# Side-chain swaps in a minibinder against an Arthrobacter HPt domain-containing protein

The target was an HPt domain-containing protein from an unclassified Arthrobacter.

Target sequence: MVLRVTRTGPAKPSSTLRRNAAPILDESLPVLDPAPLAVLADDAGDTAAQRFLAEYLDLLPSRVSKVIGSLTSSDVGASRDAVVSLMATSAMAGAVRMEHYCRQLEDRLADRRLPDAAAVLVEMSKTSRLILREGGRVHSETAEPGRAAAAEDLASAAAPAAMP

Starting minibinder: MSSRELRRLLRFYELMAEIGEEIARNGGNPAAFERLYRAYKALSRFTSSLPAEDRRIVRRVRRRLDRRFRKAYRRLRRRIRRR

Predicted complex (target, then binder):
């Protein structure tokens, strides 16, 4: 099975790196959209969707670090690999703000425009912190509903508010 | 990459293959399978930048998981054709 992704990038071939302003995070997008994981749950079960989110959150800091490290090294190929990987898994997890940012980065990198690594770090850190907080809450609420209900019964309102 | 981080990455790979098998078992949406497979392949590109020794371990696991994905896809296609 071979899956191809058709890219509609700029037509300009360029082997020369160019400095470029880093994309700005689109804060009008939700941090997490529940729909992609709900679709995953419909197709593969609730446990599969819950586990996917957990693994996505667990790896997120190291994957952001890899994007920044490869940008700092001016390694366009490694940067594109890290960005495409993060983009695809973010889409499946519903991290639409991160997915959108990754798409903007990929567009620049495909044209061999190298965004400032420090600026990208600032932007990605904003949404990655929120993903970890909101995702952790969502995971707790869905991963062990019977267990959470039993614990709440025993502890009588011991759980903090569902808010981060 | 630390041994713990490599283990977590491989666990994510294993999970994606399991999800693909579940979609196929359920006769689920082929588009969902294709999105999952694309994400799995994209995650594989992330590992191409690992140290050589880590890449060898991941490649061995990936060969096994690629076979699982192919088998799941064939199962899904058979169920679609019967409709």
């Amino acid at each position: 099975m071979v899956l191809r992704v058709t890219r509609t990038g700029p037509a300009k071939p360029s082997s020369t790196l160019r400095r470029n302003a880093a994309p700005i995070l689109d804060e009008s997008l939700p941090v997490l959209d529940p729909a992609p994981l709900a679709v995953l749950a419909d197709d593969a079960g609730d446990t599969a969707a819950q586990r996917f989110l957990a693994e996505y959150l667990d790896l997120l800091p190291s994957r952001v670090s890899k994007v920044i490290g490869s940008l700092t090294s001016s390694d366009v190929g490694a940067s594109r690999d890290a960005v495409v990987s993060l983009m695809a898994t973010s889409a499946m997890a519903g991290a639409v703000r991160m997915e959108h940012y990754c798409r903007q980065l990929e567009d620049r990198l495909a044209d061999r425009r190298l965004p400032d690594a420090a600026a990208v770090l600032v932007e990605m850190s904003k949404t990655s912190r929120l993903i970890l907080r909101e995702g952790g809450r969502v995971h707790s609420e869905t991963a062990e509903p019977g267990r959470a209900a039993a614990a709440e019964d025993l502890a009588s309102a011991a759980a903090p508010a569902a808010m981060p | 990459m630390s041994s713990r981080e490599l283990r977590r990455l491989l666990r994510f790979y294993e999970l994606m293959a399991e999800i693909g098998e579940e979609i196929a078992r359920n006769g689920g949406n082929p588009a969902a399978f294709e999105r999952l497979y694309r994400a799995y392949k994209a995650l594989s590109r992330f590992t191409s930048s690992l140290p050589a020794e880590d890449r060898r371990i991941v490649r061995r696991v990936r060969r096994r998981l690629d076979r699982r994905f192919r088998k799941a896809y064939r199962r899904l296609r058979r169920r679609i054709r019967r409709r």

All structures and outcomes described here were computed, not measured.

## 1. Positions 12 and 33

The first candidate took the starting minibinder as its parent sequence and swapped F to H at position 12 and F to I at position 33. Binder F12 had nestled among target F52, E55, Y56, L59 and T89, while binder F33 had no consistent partner.

The swaps were predicted to weaken affinity greatly. No reliable complex emerged, perhaps because polar histidine suited this largely hydrophobic patch poorly, although losing F33 could also have disturbed the binder's fold.

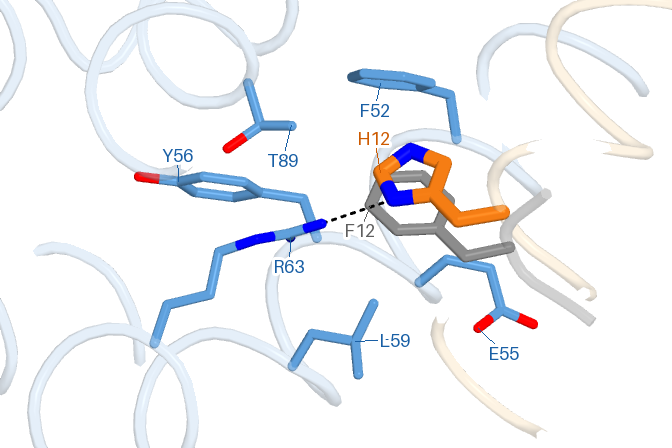
F to H at position 12, with the old side chain gray, the new one orange and target residues including F52, Y56 and L59 blue. The close-ups each come from a single predicted structure, whose polar contacts are dashed; a bond that most other predictions lack is treated as absent in the text.

## 2. Positions 43 and 49

This candidate swapped L to I at position 43 and S to G at position 49. In helix 2, L43 had grazed target R63 and S85; in the following loop, S49 had hydrogen-bonded to target K66.

Predicted binding was worse than that of the parent sequence. I43 met target S85 and T89, but glycine lost the hydrogen bond and may have loosened the loop.

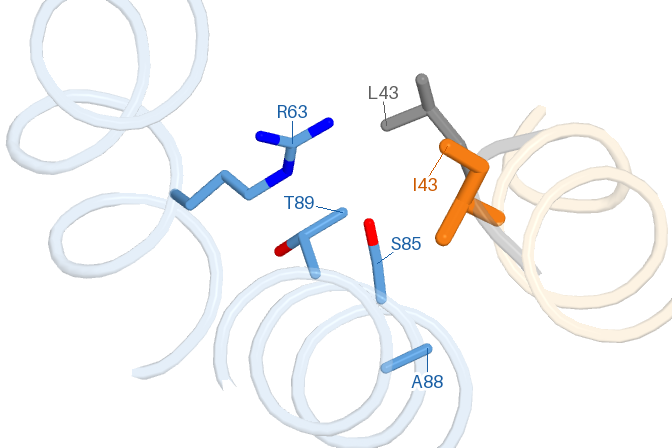
L to I at position 43, beside target R63, S85 and T89.

## 3. Positions 9 and 39

The swaps were L to A at position 9 and A to L at position 39. L9, in helix 1, had brushed target L59, and A39, in helix 2, had rested against target A88 and M92.

Carrying both, the binder formed a far weaker modelled interaction than the parent sequence. L39 kept alanine's partners, but binder F12 and M16 lost target Y56 and F52, respectively. The bulkier leucine may have wedged the surfaces apart.

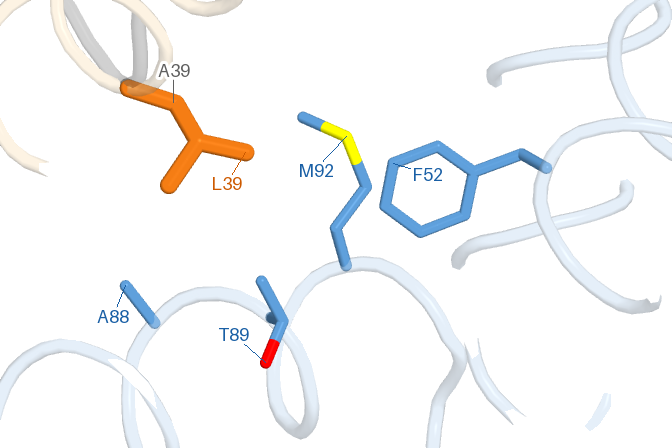
A to L at position 39 near target A88 and M92, with the old binder superimposed on the new pose.

## 4. Positions 19 and 36

Here I to M at position 19 accompanied L to K at position 36. Binder I19 had touched target A48 and F52, and binder L36 had touched target M92.

The expectation was that these swaps greatly weakened binding. The binder could not be placed reliably. Flexible methionine may have fitted less snugly, or lysine may have brought charge into a nonpolar contact.

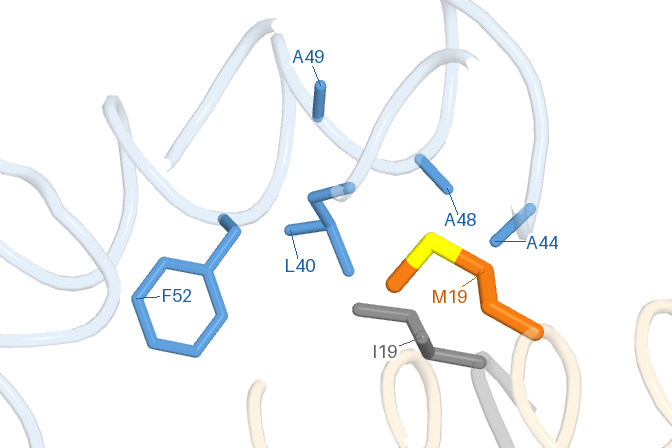
I to M at position 19 near target A48 and F52, with the candidate superimposed on the earlier pose.

## 5. Positions 15 and 36

This candidate swapped L to I at position 15 and L to R at position 36. Binder L15 had lain against target R51 and E55, and binder L36 against target M92.

Should the binder carry both, its affinity would be expected to fall sharply. I15 retained only target E55, and R36 met target L40 instead of M92. Leucine's shape probably suited one or both sites better.

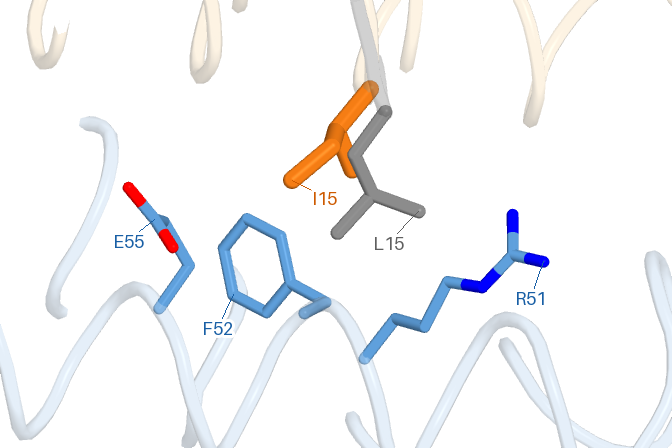
L to I at position 15, beside target R51, F52 and E55.

## 6. Positions 8 and 73

The swaps were R to N at position 8 and Y to W at position 73. Binder R8 had formed a salt bridge with target D58 and hydrogen-bonded to its backbone. Y73, in helix 3, had no lasting target contact.

Predicted affinity stayed about as it was. N8 only skimmed the target, W73 remained unengaged, and binder E5 reached target S62. The arginine's bonds appeared dispensable, or were offset by that new contact.

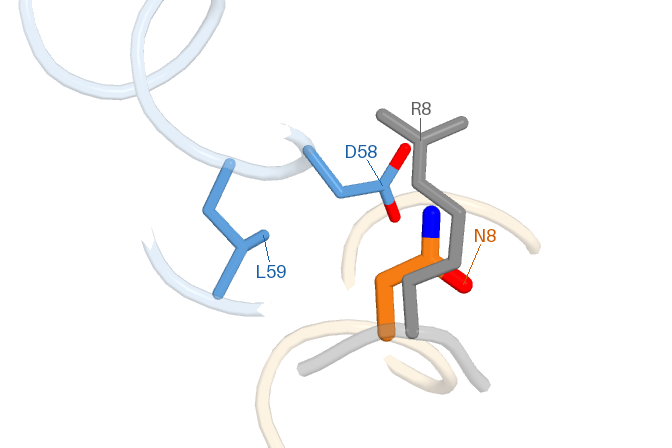
R to N at position 8, beside target D58 and L59.

## 7. Positions 19 and 29

Next, I to L at position 19 was paired with N to L at position 29. Binder I19 had contacted target A48 and F52, while N29, in a binder loop, had grazed target D43.

Computed binding was far worse than that of the parent sequence. L19 kept both partners and added target L40, L29 stayed marginal, and binder R8 lost its hydrogen bond. These contacts did not explain so large a drop.

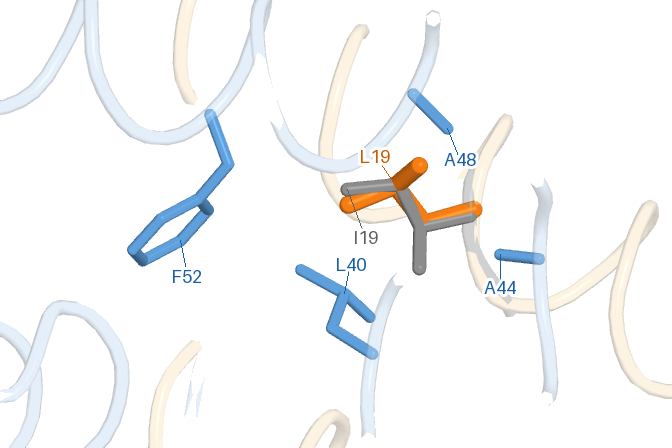
I to L at position 19, among target L40, A48 and F52.

## 8. Positions 34 and 70

This candidate swapped E to Q at position 34, in helix 2, and R to E at position 70, in helix 3. Neither original residue had consistently touched the target.

With these swaps, the modelled interaction roughly matched that of the parent sequence. Neither replacement engaged the target, which probably explained the tolerance for altered charge.

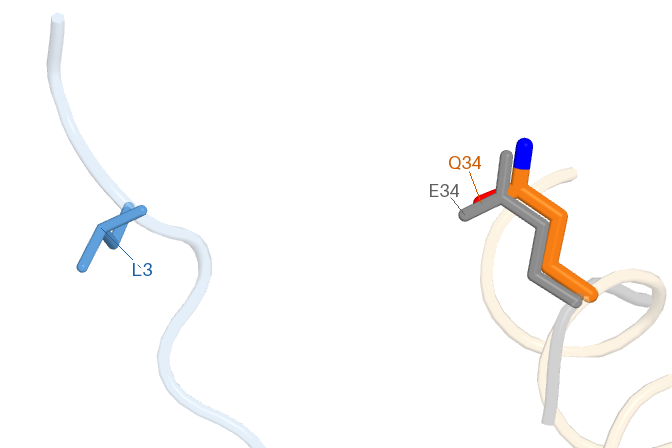
E to Q at position 34, shown with target L3.

## 9. Positions 15 and 34

The swaps were L to Q at position 15 and E to W at position 34. Binder L15 had leaned on target R51 and E55; binder E34 had no regular partner.

The pair was expected to weaken binding markedly. Q15 kept both partners and hydrogen-bonded to the backbone of target R51, but binder R11, I19 and S49 each lost an interaction. A new hydrogen bond apparently could not replace leucine's nonpolar fit, though tryptophan may have contributed.

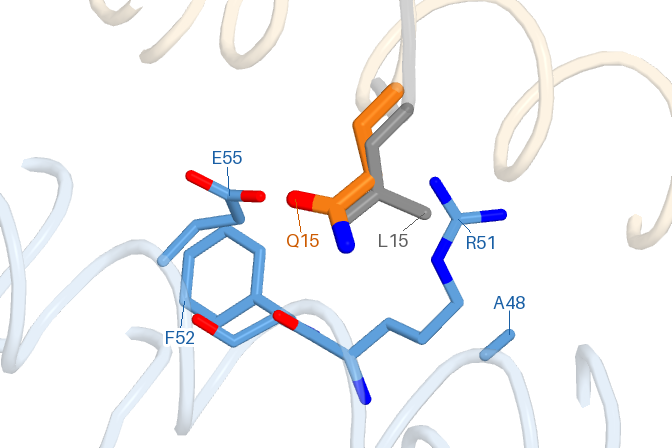
L to Q at position 15, beside target R51, F52 and E55.

## 10. Positions 12 and 36

Here F to V at position 12 joined L to I at position 36. Binder F12 had occupied the patch around target F52, Y56 and L59, and binder L36 had met target M92.

Were the binder to carry both, its predicted affinity would fall steeply. No dependable binding arrangement was found. Valine was plausibly too small to replace the ring, although isoleucine's branching could also have mattered.

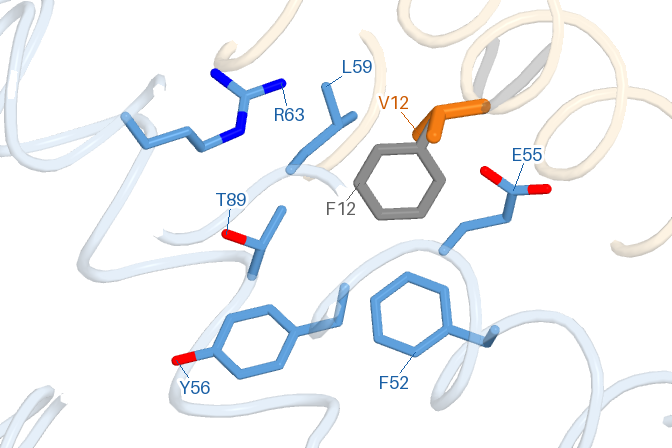
F to V at position 12, facing target F52, Y56 and L59.

## 11. Positions 23 and 45

This candidate swapped I to N at position 23 and R to N at position 45. In helix 1, I23 had touched target D43 and A44; in helix 2, R45 had formed a salt bridge with target D81.

The swaps greatly reduced predicted affinity. N23 hydrogen-bonded to target D43 but left A44, and N45 lost the salt bridge. Either loss could have outweighed the new bond.

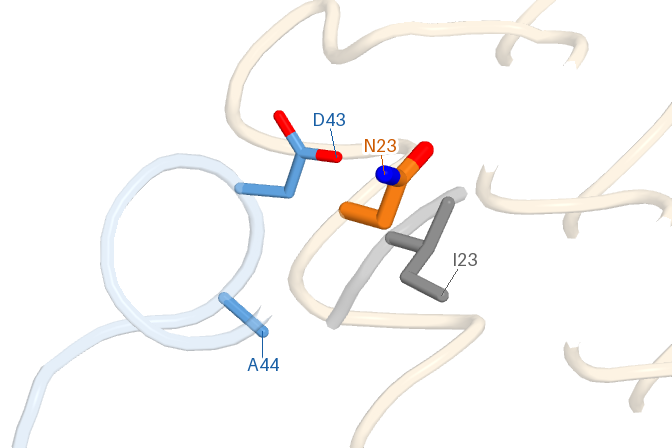
I to N at position 23, beside target D43 and A44.

## 12. Positions 9 and 49

The swaps were L to Y at position 9 and S to D at position 49. Binder L9 had lightly touched target L59, and binder S49 had hydrogen-bonded to target K66.

Predicted binding was better than that of the parent sequence, and both swaps were carried forward. Y9 lay against target L59 and R63 and hydrogen-bonded to S62, while D49 formed a salt bridge with target K66. Tyrosine's reach, the charge pairing or both probably helped.

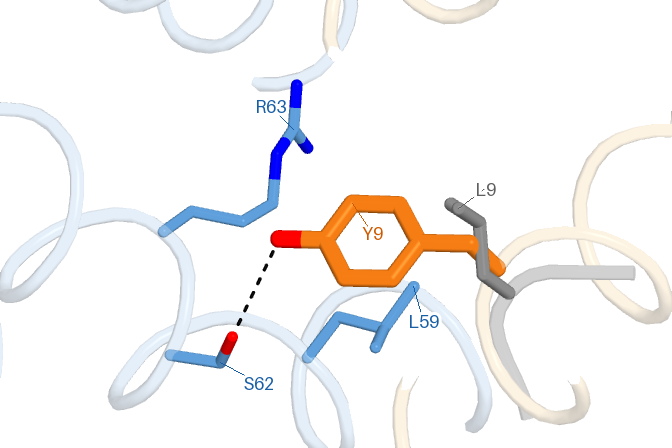
L to Y at position 9, beside target L59, S62 and R63.

## 13. Positions 15 and 49

The new parent sequence received L to K at position 15 and D to E at position 49. Binder L15 had contacted target R51 and E55, and binder D49 had paired with target K66.

So altered, the binder formed a far weaker predicted interaction than the parent sequence, and its placement was uncertain. Lysine may have been repelled by target R51, or the longer glutamate may have fitted poorly.

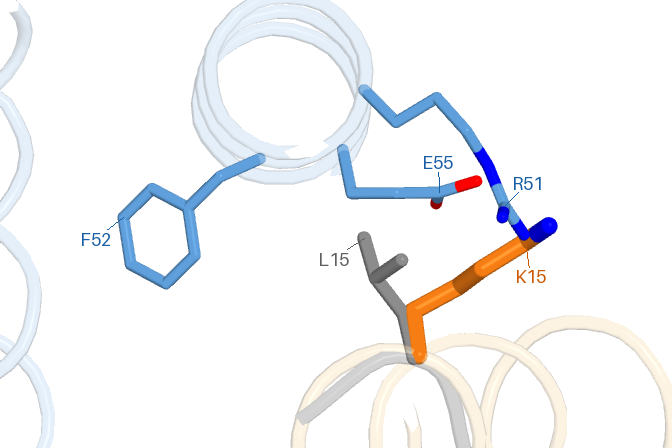
L to K at position 15 near target R51 and E55, with the candidate overlaid on the earlier pose.

## 14. Positions 23 and 35

This candidate swapped I to N at position 23 and R to N at position 35. Binder I23 had rested on target D43, and binder R35 had skirted target V39 and M92.

The expected effect was much weaker binding, and no trustworthy complex was obtained. Both candidates containing N23 fared badly, suggesting a nonpolar preference there, though neither isolated that swap.

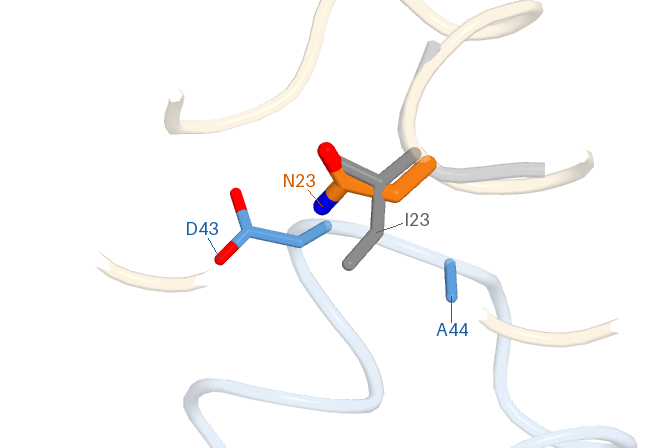
I to N at position 23 near target D43 and A44, with the candidate overlaid on the earlier pose.

## 15. Positions 12 and 42

The swaps were F to I at position 12 and A to L at position 42. Binder F12 had sat among target F52, E55, Y56, L59 and T89, and binder A42 against target V84 and S85.

Should the binder carry both, its computed affinity would drop substantially. The new contacts could not be assigned with confidence. Isoleucine may have lacked the ring's breadth, or leucine may have crowded a close approach.

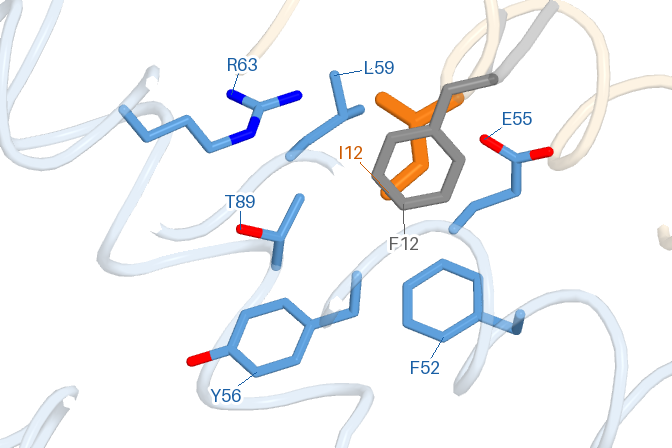
F to I at position 12, facing target F52, Y56 and L59.

## 16. Positions 8 and 46

Here R to K at position 8 accompanied F to D at position 46. Binder R8 had made a salt bridge and a hydrogen bond with target D58, and F46, in the loop after helix 2, had leaned on target K66.

The swaps improved predicted affinity, and both were kept. K8 preserved the salt bridge and touched target L59. D46 engaged target K66 through a salt bridge and a backbone hydrogen bond, and also contacted target D81, A82 and S85. Binder Y9 lost its bond to target S62. A second acid beside the target's lysine plausibly helped, although neither swap was tested alone.

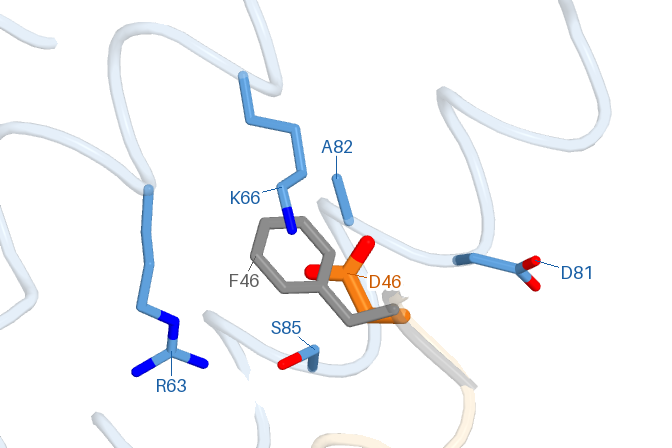
F to D at position 46, among target K66, D81, A82 and S85.

## What the predictions favored

Candidate 16 was the best design, with better predicted binding than the start. It carried K8, Y9, D46 and D49, and in its model Y9 hydrogen-bonded to target K66.

Final sequence: MSSRELRKYLRFYELMAEIGEEIARNGGNPAAFERLYRAYKALSRDTSDLPAEDRRIVRRVRRRLDRRFRKAYRRLRRRIRRR

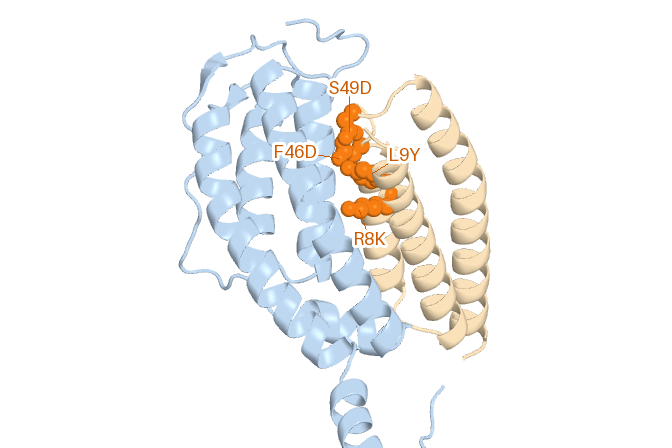
The whole final complex, with the target pale blue, the binder pale orange and side chains differing from the start as orange spheres.

Because swaps always came in pairs, preferences at single positions remained inferences. The predictions favored a closely fitted nonpolar face on the binder: phenylalanine at 12 against target F52, Y56 and L59, leucine at 15 and 36, isoleucine at 19 and 23, and small alanines at 39 and 42.

Around that face, they favored tyrosine at 9 and complementary charges, notably aspartates at 46 and 49 beside target K66. Binder R11 paired with target E55 and D58, and binder E18 with target R51, though neither was varied. Positions 8, 34, 70 and 73 tolerated at least some change.

The predictions argued against removing the ring at 12, enlarging 39 or 42, placing glycine at 49, or adding polar groups to the nonpolar face. On that face, even exchanges between leucine and isoleucine accompanied large losses in predicted affinity.